Client: The target is a ParB/RepB/Spo0J family partition protein: MSNIKGPLISSQRYLDKAKVDDRAARFKRFIVSVYPIVLRGQQYTILMDGHHNYAAAKLAGIEPDYRPITKKVQRILGEMSGREREAFFINNVTDSNYYFVETGEVVHELVMPDTSCKFQAHAGNQWIFGGAA

The starting design is a 94-residue minibinder: SGRLPGETGEEATRRVAQAKVDKLDALVAWFSSPKSSKREKLGDELEILLVMNALVDMNPEAFEKFAKRLKAEGQKEAYKIAEEVAALHRKKEQ

This is the structural model for those sequences.
């Protein structure tokens, strides 16, 4: 039934206002793609695609048509473990902080203070500092 | 991020679209490099797909130019992803 299982979030922030206004005036239906996922112990729904359609729907006063991600994306994510999917969404898709789509507020639980740990400290670099390390 | 001080909406759109193209160039180069684990390959493919979706949504003309360049450069795997992104985008333009 619902493709929404928690607050809608995204890391893709910029919107072209002219495009949003144009779609709000022309479109009768606003398709968006979403993906429910648990990140750092909390349930969210990621807005995966259709950011301009989402904004246009809200401007037009029409509820978006929330569709699941494509079968290809479902298959790729399904081959990852839960831990791998979480790492992907926290570390690789977002070069910027997640925000709640409805309010624009940063999702503080998902702020990225610890991405340095995804690499083993590169042992080869320790010798650069005079070998003492 | 948002607009820079004094930047018009058109200027911001071009700058953000160019940044996505630059990111795609780096991602495609990495995707084409010799052997990564299956997990890394899947993650790379997904990241390319998501950035392409964002680009085509923001600036379809820039996306089409980028896709044509991929084809011209013989980047067959990345171009196949771009074809799928284009097909999905057309359905959403209903």
């Amino acid at each position: 039934m619902s493709n929404i299982k928690g607050p809608l979030i995204s890391s893709q922030r910029y919107l072209d206002k002219a495009k949003v206004d144009d779609r709000a005036a022309r479109f009768k239906r606003f398709i968006v793609s979403v993906y429910p996922i648990v990140l750092r112990g909390q349930q969210y729904t990621i807005l995966m695609d259709g950011h301009h359609n989402y904004a246009a729907a809200k401007l037009a006063g029409i509820e978006p048509d929330y569709r699941p991600i494509t079968k290809k994306v479902q298959r790729i994510l399904g081959e990852m473990s839960g831990r791998e999917r979480e790492a992907f969404f926290i570390n690789n898709v977002t070069d910027s902080n997640y925000y709640f789509v409805e309010t624009g507020e940063v999702v503080h639980e998902l702020v990225m203070p610890d991405t340095s740990c995804k690499f083993q400290a590169h042992a080869g670099n320790q010798w650069i500092f005079g070998g003492a390390a | 991020s948002g607009r820079l001080p004094g930047e018009t909406g058109e200027e911001a759109t071009r700058r953000v679209a160019q940044a996505k193209v630059d990111k795609l160039d780096a991602l495609v180069a990495w995707f084409s490099s010799p052997k990564s684990s299956k997990r890394e390959k899947l993650g790379d493919e997904l990241e390319i797909l998501l950035v392409m979706n964002a680009l085509v949504d923001m600036n379809p003309e820039a996306f089409e130019k980028f896709a044509k360049r991929l084809k011209a450069e013989g980047q067959k795997e990345a171009y196949k992803i771009a074809e799928e992104v284009a097909a999905l985008h057309r359905k959403k333009e209903q």

How does it sit?

Consultant: Binder helix 2 lays L42, L46, L49 and L50 across a largely hydrophobic patch that includes target M48, V73, I76 and F88. Helix 1 leans on target Y14, while binder R39, D57, E84, K92 and E93 form salt bridges. All structures and binding effects here, however plausible, are computed rather than measured. Each round is compared with the parent sequence, the best design up to that point.

Client: Binder D57 pairs with target R23 and hydrogen-bonds to target H52 and K19. Up, down or flat: how does D57F affect predicted binding?

Consultant: Down, sharply, so the parent sequence stays. No reliable pose emerges. Phenylalanine cannot replace aspartate's charge or side-chain hydrogen bonding, which this polar site probably needs.

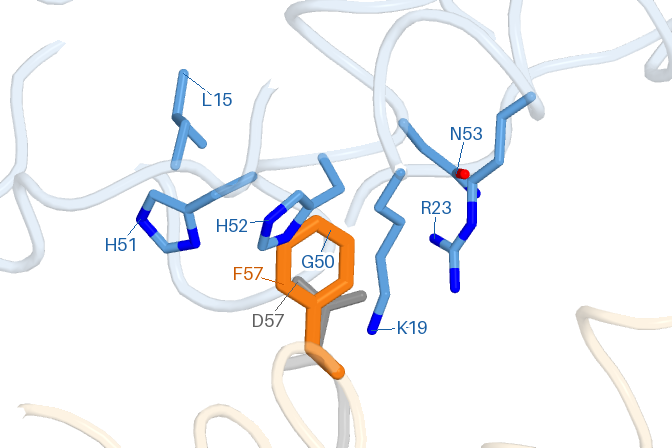
D57F overlaid on the parent pose, with the old side chain gray, the new one orange, and target residues including K19, R23 and H52 blue. In every panel, a dashed line is a polar contact in that particular model; the discussion ignores those that don't recur across predictions.

Client: Binder N53 touches target D49, and binder K92 forms a salt bridge with it while resting on target I31. Gain or loss, or no change, from N53Y+K92T?

Consultant: A predicted loss, and the pose is uncertain. Short, neutral threonine cannot keep that bridge, though the bulky tyrosine could also be responsible.

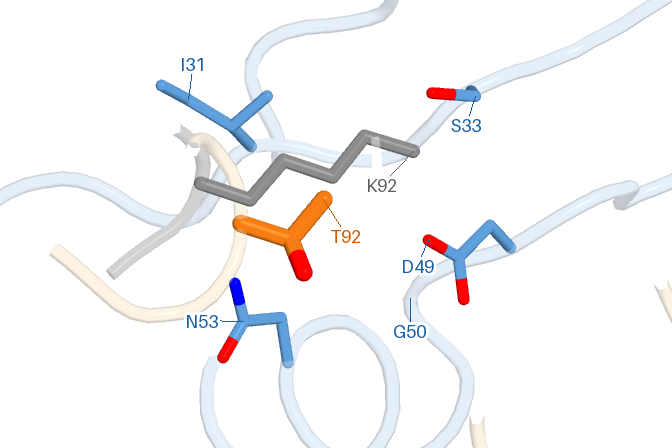
K92T beside target I31, S33 and D49.

Client: Binder E47 lies against target N92. Is binding increased, decreased or unchanged with E47I?

Consultant: Greatly decreased, by prediction, with no dependable placement. A branched hydrocarbon may be a poor partner for the target's polar asparagine.

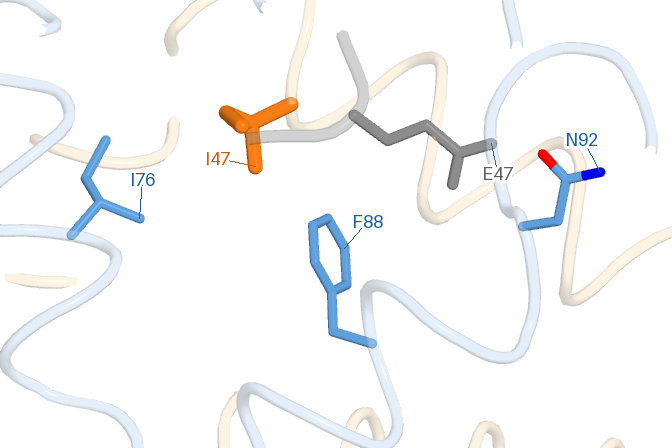
E47I with target I76, F88 and N92.

Client: Binder K23 grazes target N92, and binder L42 rests on target I76 and E79. Would K23L+L42F strengthen the grip?

Consultant: No, the predicted grip is much weaker, and the new contacts cannot be trusted. Losing lysine's charge or crowding the interface with a ring could each be the cause.

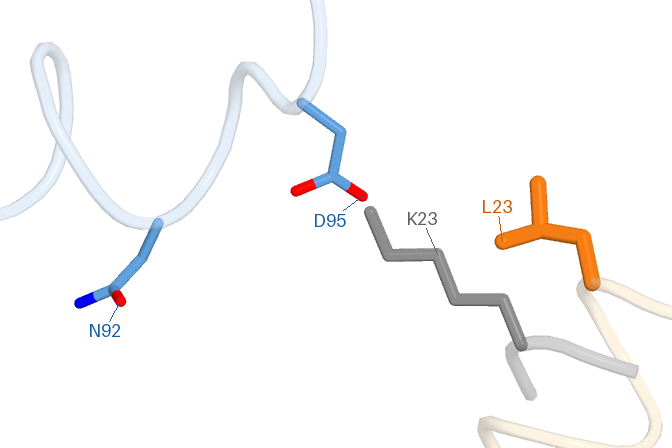
K23L overlaid on the parent pose, near target N92 and D95.

Client: Binder E84 makes a salt bridge with target K72. Up, down or flat for E84N?

Consultant: Down, in the prediction, without a settled pose. Asparagine is shorter and uncharged, so it may engage the target lysine poorly; it is also less suited to a helix.

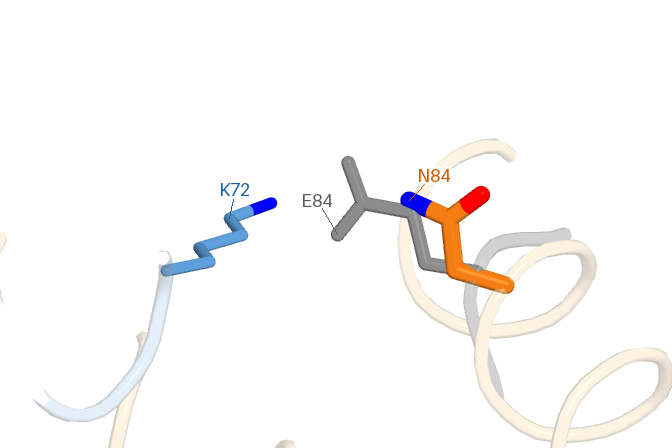
E84N beside target K72.

Client: Binder L42 touches target I76 and E79, binder L46 nestles among target V73, I76, L77 and F88, and binder N53 meets target D49. Gain, loss or no change from L42Y+L46F+N53Q?

Consultant: A large predicted loss, leaving the starting design as the parent sequence. The binder finds no convincing position. Two rings may overfill space that suits leucine, but the mutations cannot be judged separately.

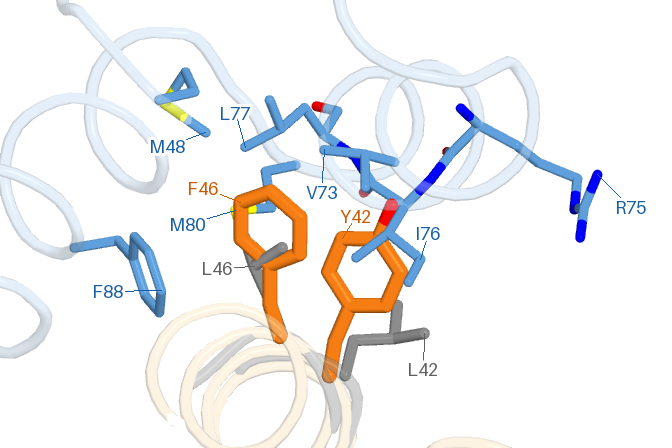
L42Y and L46F overlaid on the parent pose, among target V73, I76, L77 and F88.

Client: Binder D44 has no lasting contact with the target. How would you classify binding with D44A: increased, decreased or unchanged?

Consultant: Increased, by a large predicted margin, and D44A joins the parent sequence. Alanine makes no lasting contact either, so contacts don't explain it. It may stabilize helix 2, since it favors helices and removes a negative charge near binder E45 and E47.

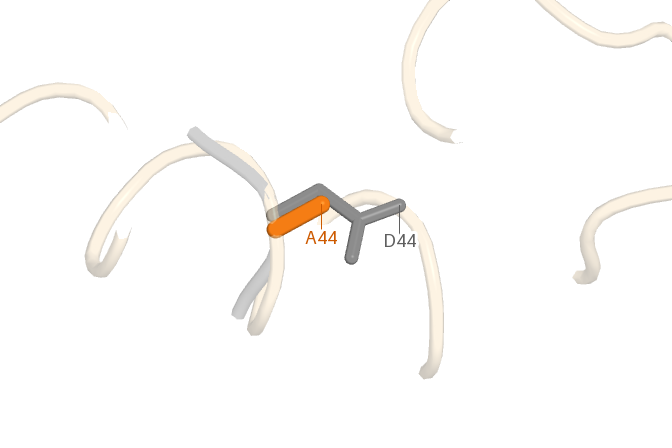
D44A, with no target residue close enough to be drawn.

Client: Binder R39 pairs with target E84 and hydrogen-bonds to the backbone of target E79. Would R39K tighten the hold?

Consultant: No, predicted binding stays roughly where it was, and arginine remains. Lysine keeps the salt bridge but loses the hydrogen bond, suggesting that bond adds little.

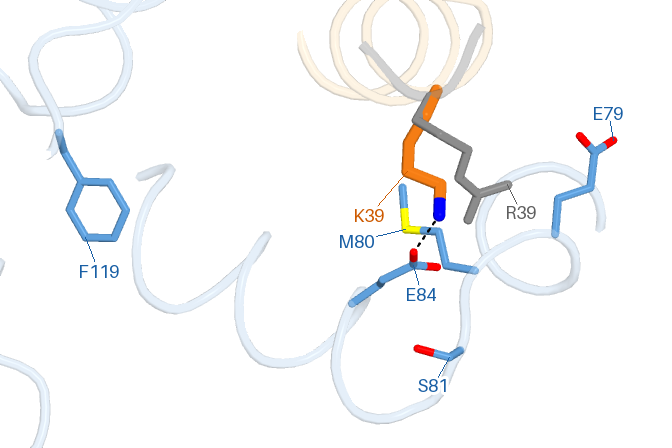
R39K near target E79, M80 and E84.

Client: Binder W30 touches target H122. Binder D57 engages target R23 and H52, close to the like charge of target D49. Up, down or flat with W30T+D57Y?

Consultant: Far down, as modelled, and the pose shifts. Binder T30 has no steady partner, while Y57 lies against target R23 and makes a backbone hydrogen bond with target K19. Losing the aspartate's salt bridge and histidine contact is a likely cause, consistent with D57F, though W30T may contribute.

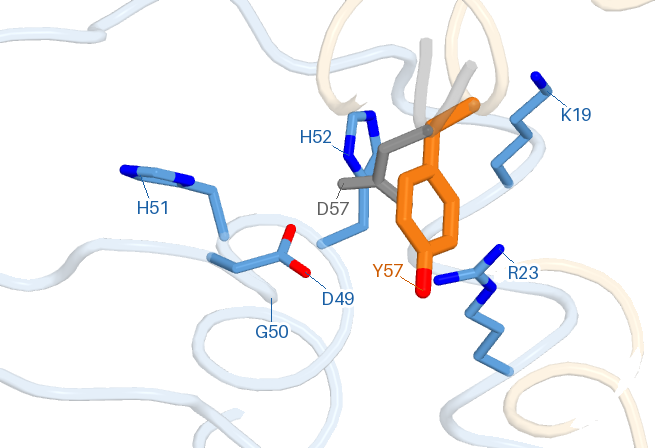
D57Y among target K19, R23, D49 and H52.

Client: Binder L88 sits against target T70. Gain, loss or no change from L88E?

Consultant: A predicted gain, and L88E is carried forward. Glutamate touches the same threonine, so no new contact accounts for it. A polar side chain may simply suit this polar spot better.

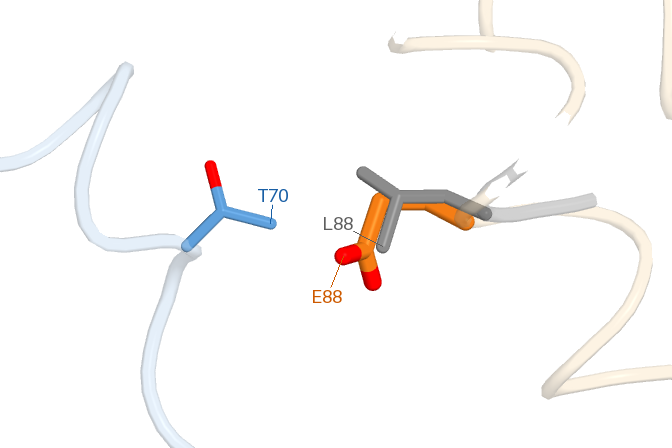
L88E beside target T70.

Client: Binder R39 now touches target F129 as well as E79 and E84. Does R39V leave binding increased, decreased or unchanged?

Consultant: Essentially unchanged in the prediction, so it is not adopted. Valine rests on target E84 and F119, while binder W30 picks up target H122 and binder L46 picks up target V73. The salt bridge seems dispensable, or the new packing offsets its loss.

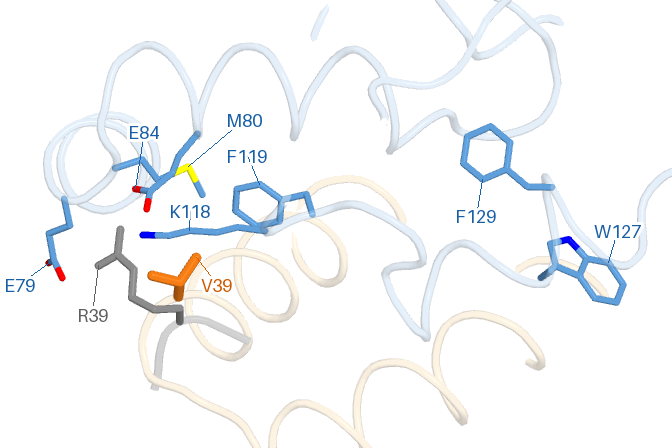
R39V near target E84, F119 and F129.

Client: Would R39Y, replacing that same arginine, strengthen the grip?

Consultant: No, expected binding is about level, and the parent sequence stands. Tyrosine also meets target E84 and F119, and binder W30 again reaches target H122. Position 39 apparently accepts very different side chains.

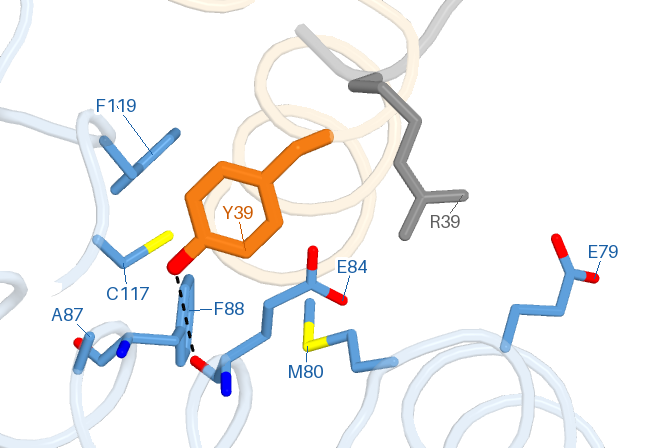
R39Y near target E84, F88 and F119.

Client: Binder L50 presses on target M48 and F88, and binder E93 pairs with target R23. Up, down or flat for L50I+E93L?

Consultant: Up, by prediction, and both enter the parent sequence. Binder I50 keeps the same partners, while L93 trades the salt bridge for contact with target F27. Leucine against an aromatic ring could give the binder's tail a hydrophobic anchor, but isoleucine's shape may matter too.

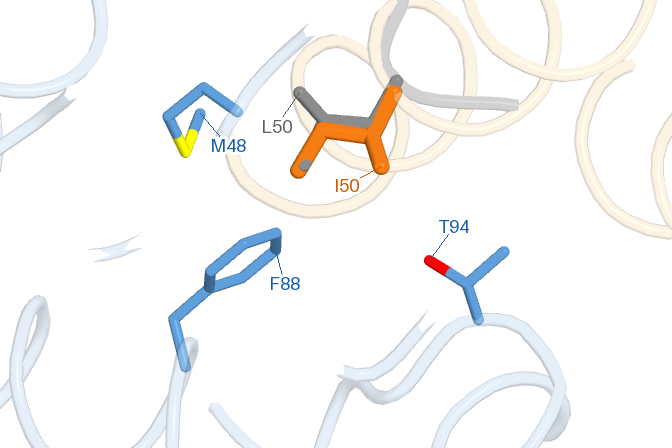
L50I with target M48, F88 and T94.

Client: Binder S1 brushes target Y14 and A133, binder E84 pairs with target K72, and binder E88 touches target T70. Gain, loss or no change from S1V+E84Q+E88D?

Consultant: No real change is predicted, so none is kept. Binder V1 settles against target Y14 and D95, while binder Q84 and D88 only skim their partners. Added packing at the N terminus may balance looser contacts along helix 4.

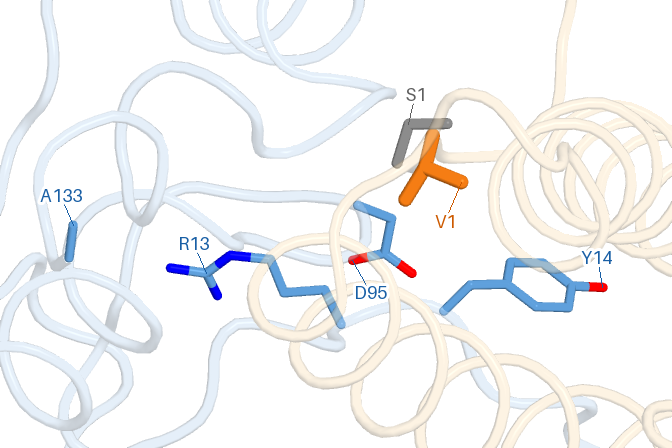
S1V near target R13, Y14 and D95.

Client: Binder M58 touches target Y14, and binder I81 just reaches target K72. Binder Q94 hydrogen-bonds to target R29 and, backbone to backbone, target K28. Is binding increased, decreased or unchanged with M58L+I81M+Q94M?

Consultant: Increased, as computed, and all three are carried forward. Binder L58 touches both Y14 and H52 of the target. Binder M81 stays marginal, and M94 keeps the backbone bond while lying along target R29. Elsewhere, binder T13 gains packing with target D16 and binder L46 with target M80, while binder E84 loses its packing with target K72. A better overall nonpolar fit is plausible, with no single mutation earning the credit.

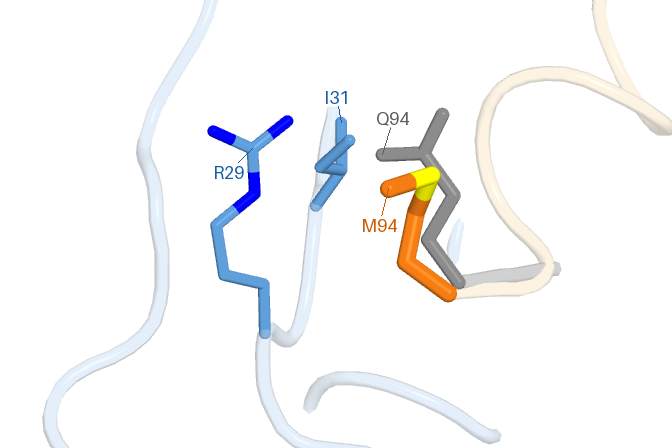
Q94M beside target R29 and I31.

Client: Binder W30 rests on target H122 and A123 and hydrogen-bonds to the backbone of target A121. Would W30I strengthen binding?

Consultant: No, predicted binding hardly moves, and tryptophan stays. Isoleucine retains only target H122, suggesting the large ring's other contacts are not essential.

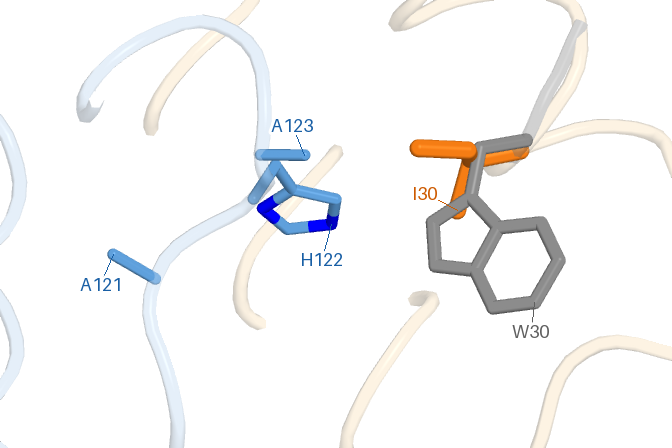
W30I with target A121, H122 and A123.

Client: Binder L58 contacts target Y14 and H52, and binder M94 contacts target K28 and R29. Up, down or flat with L58N+M94F?

Consultant: Down, in the prediction, so neither is kept. Binder F94 holds those contacts and adds target I31. Binder N58 leaves both rings and, along with D57, gains a backbone hydrogen bond with target K19. Binder T13 loses target D16 and its backbone bond with target Y14. Lost hydrophobic packing at position 58 is a likely cost, though it isn't isolated.

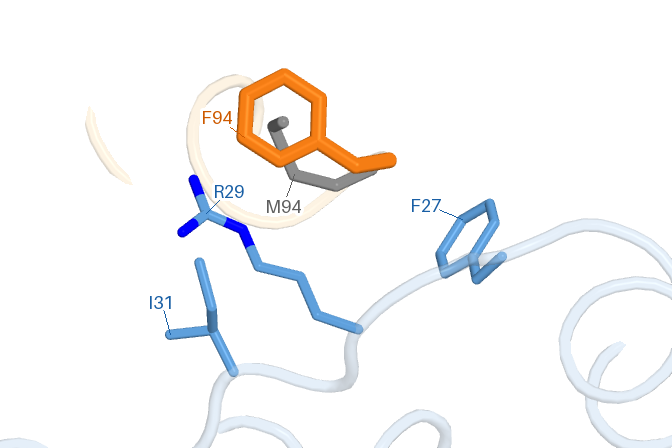
M94F near target F27, R29 and I31.

Client: Binder L42 lies on target I76, E79 and M80. Binder G43 scarcely reaches target M80, F88, F119 and A121, and binder H89 grazes target R23. Gain, loss or no change from L42Y+G43L+H89R?

Consultant: A predicted loss, so the parent sequence holds. Binder Y42 keeps its partners and bonds to the backbone of target E79, binder L43 meets target M80 and F119, and binder K92 gains target V32 and S33. However, binder R89 brings positive charge near target R23, binder W30 loses its packing, and binder R39 loses its hydrogen bond. Repulsion or crowding may outweigh the added contacts.

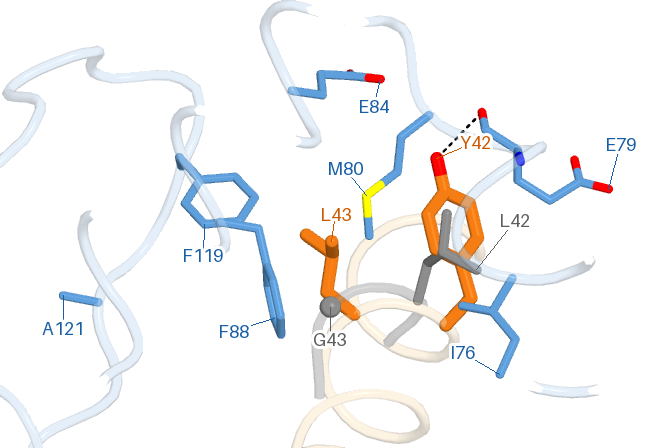
L42Y and G43L among target I76, E79, M80 and F119.

Client: Which design ranks highest overall?

Consultant: The one carrying D44A+L50I+M58L+I81M+L88E+E93L+Q94M, predicted to be far better than the start, with a confidently modelled interface: SGRLPGETGEEATRRVAQAKVDKLDALVAWFSSPKSSKREKLGAELEILIVMNALVDLNPEAFEKFAKRLKAEGQKEAYKMAEEVAAEHRKKLM

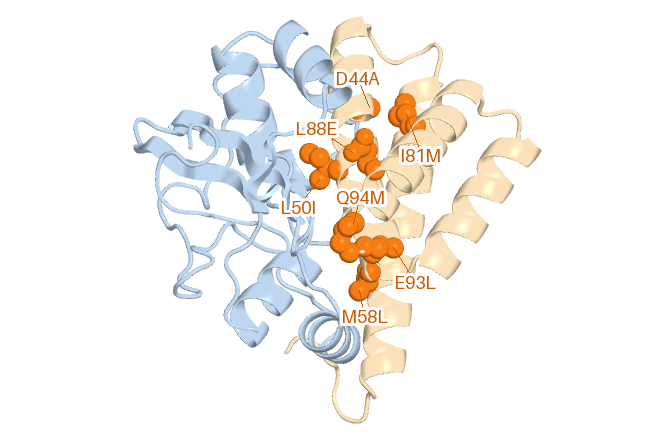
The whole final complex, with the target pale blue, the binder pale orange, and side chains that differ from the start as orange spheres.

Client: What does this target want from a binder?

Consultant: The predictions favor medium-sized aliphatic side chains at binder positions 42, 46 and 50, covering target M48, I76, L77, M80 and F88. Around that core they favor polar partners: binder D57 for target R23 and H52, binder E47 for target N92, and probably binder K92 for target D49. Binder E88 is preferred to leucine beside target T70, and binder A44 helps greatly without a steady contact.

On evidence from combined mutations, they also favor binder L58 against target Y14 and H52, and a nonpolar tail, L93 and M94, along target F27 and R29. Binder positions 30 and 39 tolerate the single substitutions tried.

On the binder, they argue against aromatic rings at 57, isoleucine at 47 and asparagine at 84. Less certainly, they disfavor rings at 42 and 46, asparagine at 58, and a positive charge at 89 near target R23.